Recognition of ribosomal protein bL17 by a helical minibinder

The binder covers a patch of β-strands and flanking loops on bL17, a protein of the bacterial large ribosomal subunit. This surface mixes aliphatic and aromatic side chains with arginines and lysines, and a loop along its edge carries glutamate. All structures and changes in binding described here come from computation, not measurement.

Target sequence: MRHRVKGKKLGRPTEHRLLMLRNLVTDLIEHGKVVTTVARAKELKRLADKVINKAKQEDKVKAIREVLTIVTRKDVAYKLVNEIAPKYANRNGGYTRLLHYSFRKGDAAPTAIVMLVEPKEGNSEE

Starting binder, 72 residues: SEEELYEELERAMKAAMKIIQKIEETGKGSPELKRLAKKIKKAAIKFDTEEEKEKTLALVKKFLRLAKKEAQ

The binder's first helix runs from target Arg91, past Arg97 and Leu99, to Phe103 and Lys105. Its second helix, the following loop and the start of its third helix meet target Lys33, Tyr101, Met115 and Glu118. Each variant is made from and compared with the reference, the best design so far.

1. For Gln21Trp, the prediction is reduced binding. In the first helix, Gln21 rests against target Phe103 and hydrogen-bonds to its backbone. Tryptophan yields no reliably modelled complex, perhaps because its bulky ring cannot reproduce the amide's bond.

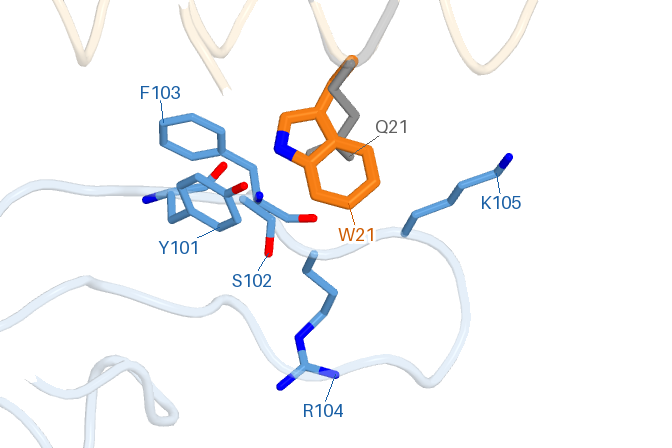
Gln21Trp overlaid on the reference pose near target Phe103, with the old side chain gray, the new one orange and target residues blue. Each close-up shows one of several predicted models, with close polar atoms joined by dashes; a bond that most other predictions lack is treated as absent in the text.

2. Thr49Lys is predicted to bind far more weakly than the reference. Thr49, in the loop after the second helix, only grazes target Glu118, and the lysine variant cannot be placed with confidence. A positive charge near glutamate looks reasonable, so the contacts leave this loss unexplained.

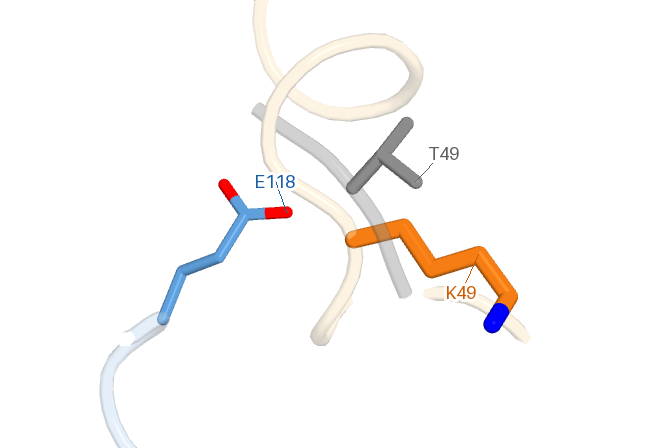
Thr49Lys overlaid on the reference pose beside target Glu118.

3. After Phe47Met, the predicted affinity is much higher. In the same loop, phenylalanine lies against target Leu99 and Met115. Methionine keeps the Met115 contact and adds a hydrogen bond from its backbone to target Lys33, although binder Asp48 loses its salt bridge to that lysine. A flexible side chain may let the loop settle more favorably. This variant becomes the reference.

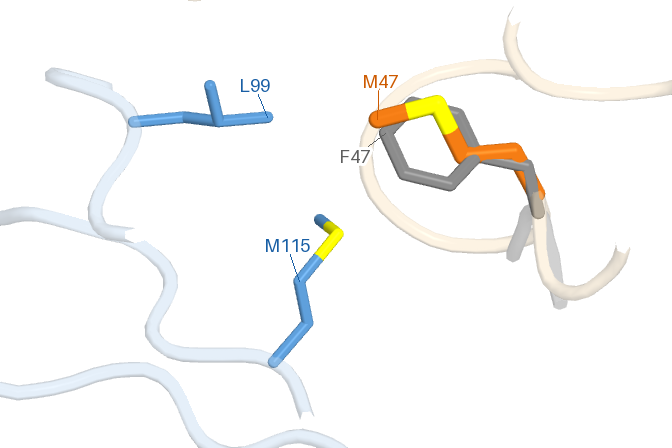
Phe47Met with target Leu99 and Met115.

4. The computed outcome of Glu50Asn is a gain in binding. At the start of the third helix, Glu50 bonds through its backbone to target Glu118 but brings two negative charges together. Asparagine keeps that bond, adds another and packs against Glu118, probably relieving repulsion as well. The mutation is carried forward.

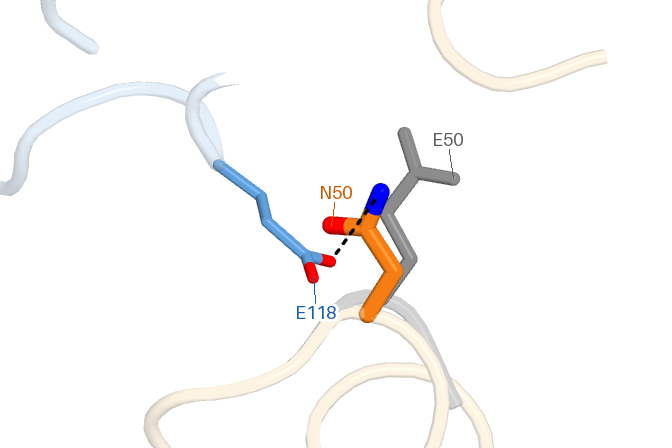
Glu50Asn with target Glu118.

5. The binder with Ile45Gln is expected to bind about as avidly as the reference. Both residues, in the second helix, touch target Tyr101 and bond through their backbone to target Lys33. Glutamine trades contact with target Ile113 for a hydrogen bond to Tyr101, apparently an even exchange. The reference keeps isoleucine.

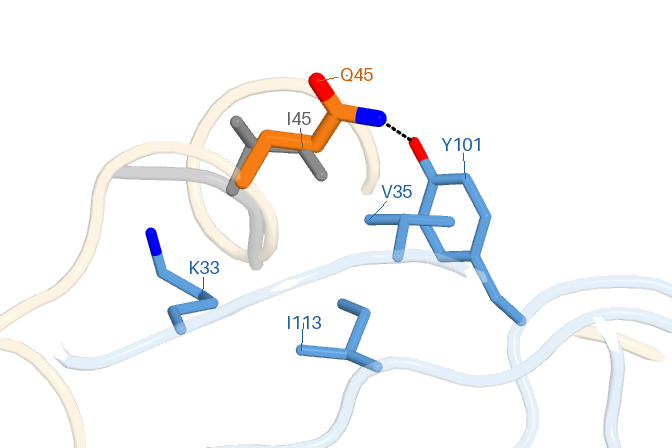
Ile45Gln with target Lys33, Tyr101 and Ile113.

6. Here Glu10Leu sharply lowers predicted binding. Glu10, in the first helix, forms a salt bridge with target Arg97 and lies against both it and Leu99. Leucine cannot supply the charge, which may be why no dependable binding arrangement emerges.

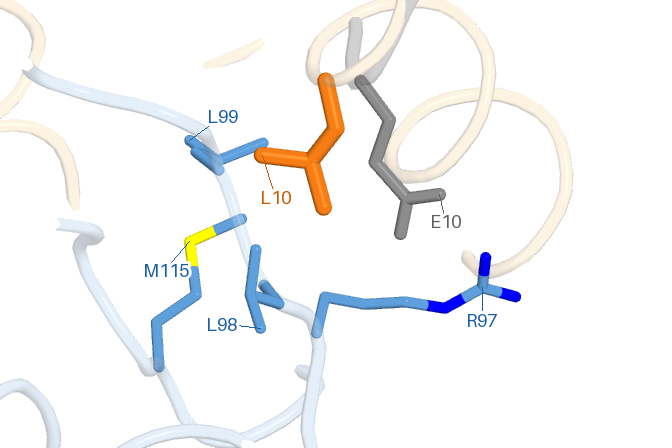
Glu10Leu overlaid on the reference pose near target Arg97 and Leu99.

7. For Glu2Trp, Ile45Leu and Glu54Arg together, the prediction is enhanced binding. Near the binder's amino terminus, Trp2 replaces a salt bridge to target Arg91 with packing across Arg91, Val117, Pro119 and Lys120. Leu45 retains target Lys33 and Tyr101 but loses Ile113, while Arg54, in the third helix, makes no lasting contact. Binder Glu3 now pairs with Arg91, and Asn50 redirects a hydrogen bond to the backbone of target Glu118. The broad tryptophan contact is a plausible contributor, but its effect is not isolated. All three mutations enter the reference.

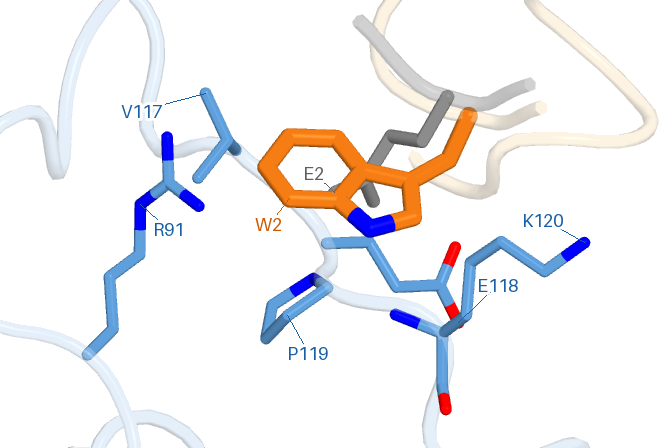
Glu2Trp with target Arg91, Val117, Pro119 and Lys120.

8. Against the reference, Tyr6Phe with Glu25Arg and Ala44Ile is modelled as far weaker. Without its hydroxyl, residue 6 in the first helix loses the hydrogen bond to the backbone of target Glu118 and exchanges Val117 for Leu99. Residue 25 leaves target Lys105, while Ile44, in the second helix, presses on target Leu99, Tyr101 and Ile113 where alanine made little contact. The binder shifts, and its Glu10 salt bridge breaks. Either the missing hydroxyl or the added bulk could be responsible.

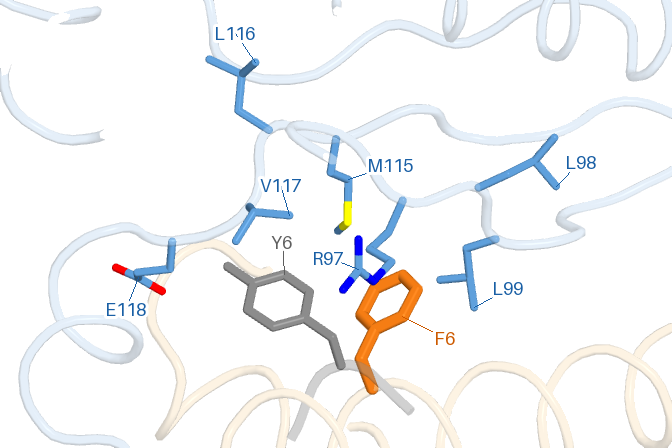
Tyr6Phe with target Arg97, Leu99, Met115, Val117 and Glu118.

9. After Glu25Arg alone, the computed affinity is about the same. Late in the first helix, arginine lies against target Lys105 as glutamate does, and binder Lys41 gains a backbone hydrogen bond to target Tyr101. Charge seems to matter little here, which points to the other mutations in variant 8. The reference keeps Glu25.

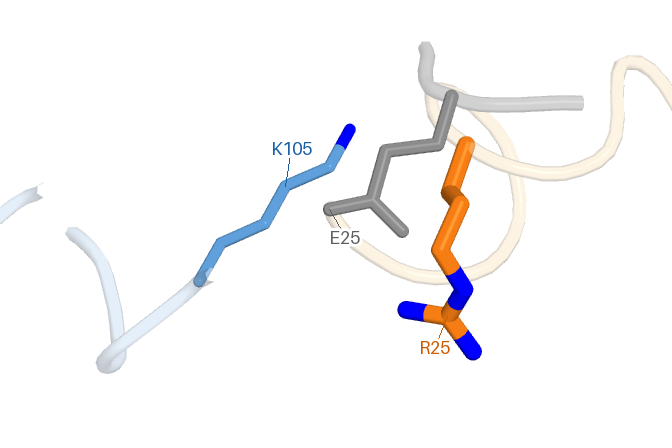
Glu25Arg with target Lys105.

10. The predicted outcome of Ser1Ala, Trp2Glu and Ala44Phe is a large loss of binding. Residue 1 has no stable contact in either form. Glu2 recovers the salt bridge to target Arg91, but gives up the tryptophan's packing and sits near the like charge of target Glu121. Phe44 meets target Tyr101 and Ile113, while binder Tyr6 and Leu9 lose target Met115 and Leu99, respectively. Lost packing and crowding may both contribute.

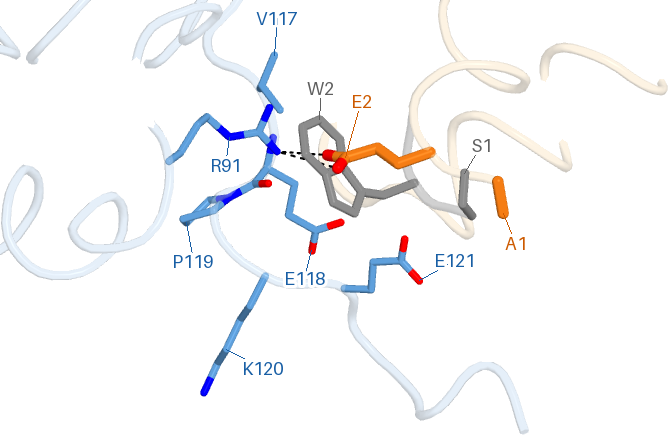
Trp2Glu and Ser1Ala with target Arg91, Val117, Pro119 and Glu121.

11. The binder with Leu45Tyr is expected to bind less avidly than the reference. Its backbone bond to target Lys33 survives, but the side chain moves from target Tyr101 to Val35. Isoleucine, glutamine and leucine all reach Tyr101, suggesting that the larger ring fits that space poorly.

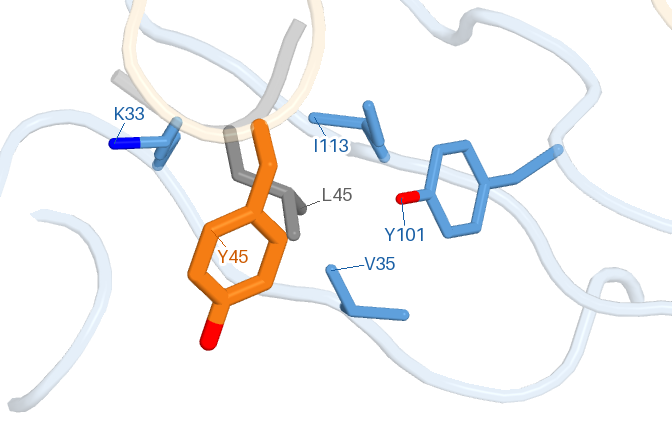
Leu45Tyr with target Lys33, Val35 and Tyr101.

12. Here Glu3Trp greatly lowers modelled binding. This first-helix position exchanges its salt bridge to target Arg91 for packing against Arg91, Gly94 and Val117. The binder shifts, loosening the contacts of its Glu10 with target Arg97 and its Asn50 with target Glu118. Accommodating the ring appears to cost more than the new packing returns.

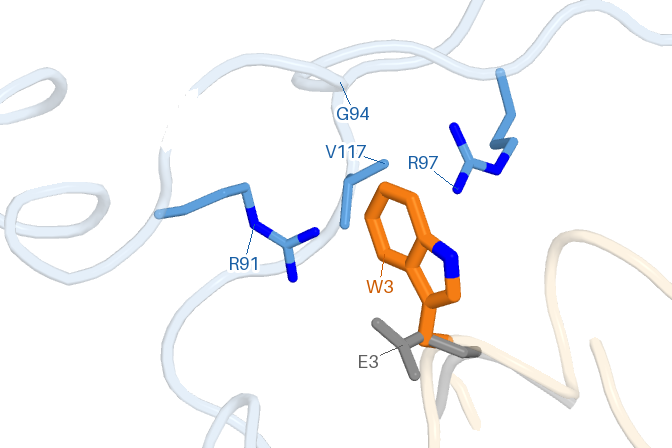
Glu3Trp with target Arg91, Gly94 and Val117.

13. For Met17Ile, Lys41Ile and Asn50Asp, the prediction is much reduced binding. In the reference, Met17 of the first helix rests on target Tyr101, Lys41 of the second brushes it, and Asn50 bonds to target Glu118. The variant has no trustworthy placement. Aspartate may restore repulsion with Glu118, but its effect cannot be separated from those of the two branched isoleucines.

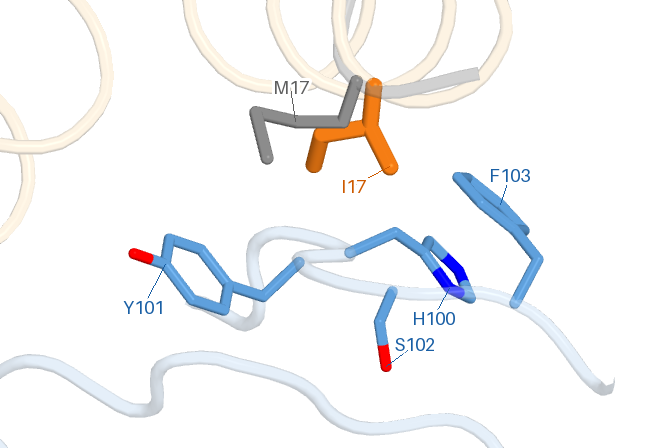
Met17Ile overlaid on the reference pose near target Tyr101 and Phe103.

14. Compared with the reference, Glu10Lys is computed to bind far more weakly. Lysine still touches target Leu99 but loses Arg97, and binder Tyr6 loses its hold on target Val117 and Glu118. New contacts between binder Lys41 and target Tyr101 do not compensate. Together with Glu10Leu, this suggests that position 10 needs a negative charge.

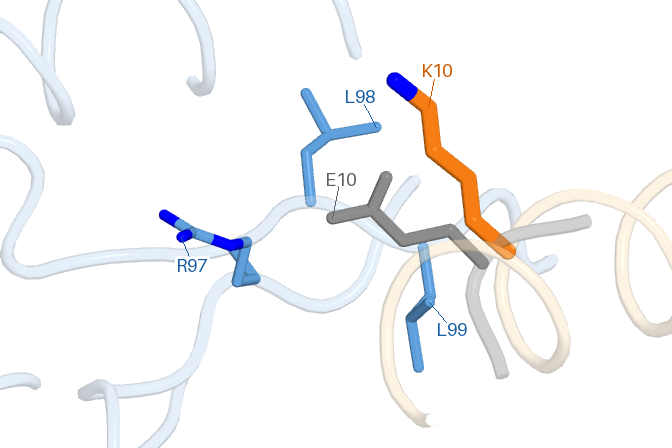
Glu10Lys with target Arg97 and Leu99.

15. After Tyr6Asp, Met17Tyr and Ala44Ile, the predicted affinity is much lower. Asp6 touches only target Arg97, giving up Met115, Val117 and the Glu118 backbone, and binder Glu10 loses its packing. Tyr17 spreads over target His100, Tyr101 and Phe103, and Ile44 meets target Tyr101 and Ile113. Removing the Tyr6 ring is a likely cause, though bulk at position 44 again confounds the reading.

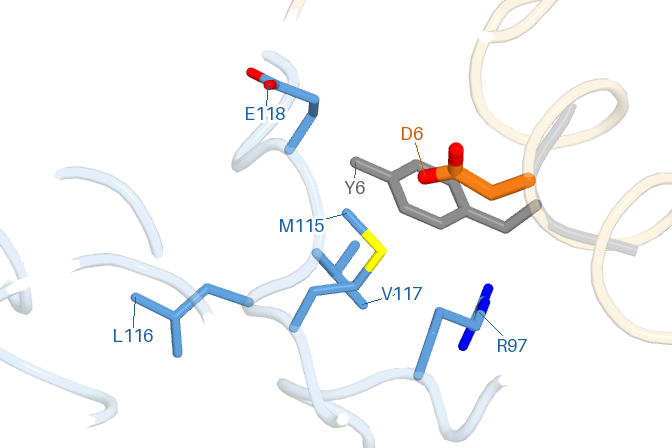
Tyr6Asp with target Arg97, Met115, Val117 and Glu118.

16. The modelled outcome of Glu10Pro, Lys14Asp and Gln21Glu is a large loss of binding. In the reference, Glu10 pairs with target Arg97, Lys14 lies across target His100 and Phe103, and Gln21 bonds to the Phe103 backbone. No convincing complex is obtained for the variant. Proline removes the charge and may distort the first helix, although the other mutations could also contribute.

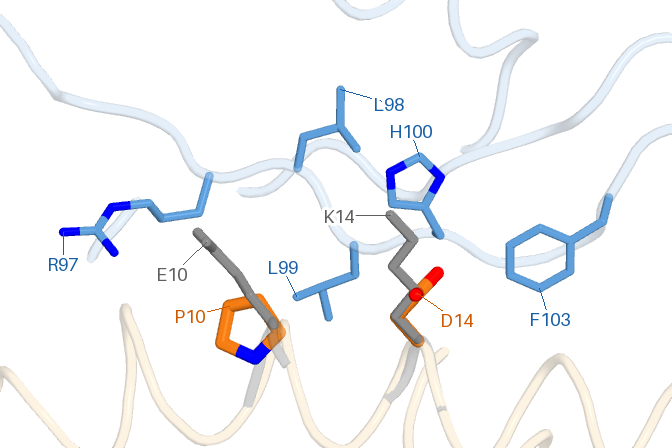
Glu10Pro and Lys14Asp overlaid on the reference pose near target Arg97, His100 and Phe103.

The best design overall is variant 7, which carries Glu2Trp, Ile45Leu, Phe47Met, Glu50Asn and Glu54Arg. It is predicted to bind far better than the start, with a confidently modelled interface.

Final sequence: SWEELYEELERAMKAAMKIIQKIEETGKGSPELKRLAKKIKKAALKMDTNEEKRKTLALVKKFLRLAKKEAQ

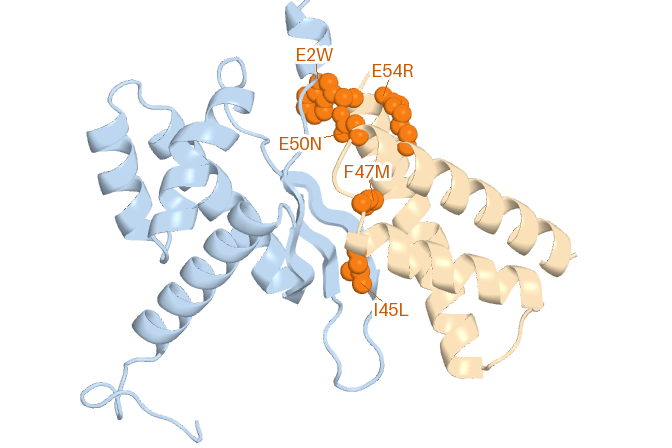
The final complex, with the target pale blue, the binder pale orange and side chains that differ from the start as orange spheres.

On this face of bL17, the predictions favor a first helix that combines acidic and aromatic residues. Glutamates at binder positions 3 and 10 pair with target Arg91 and Arg97. Binder Trp2 and Tyr6 cover the region around target Val117, though the evidence for both comes from combined mutations. Further along, binder Met17 rests on target Tyr101, and Gln21 offers an amide to the backbone of target Phe103.

Beyond that helix, the predictions favor a medium-sized residue at position 45 that reaches target Tyr101, flexible methionine at 47, threonine over lysine at 49, and a neutral amide at 50 beside target Glu118. They disfavor losing the acid at 10, placing an acid at 50, and adding large rings at 3, 21 or 45. Alanine is the safer choice at 44, since every variant that enlarges it is predicted to bind much more weakly, although none changes that position alone.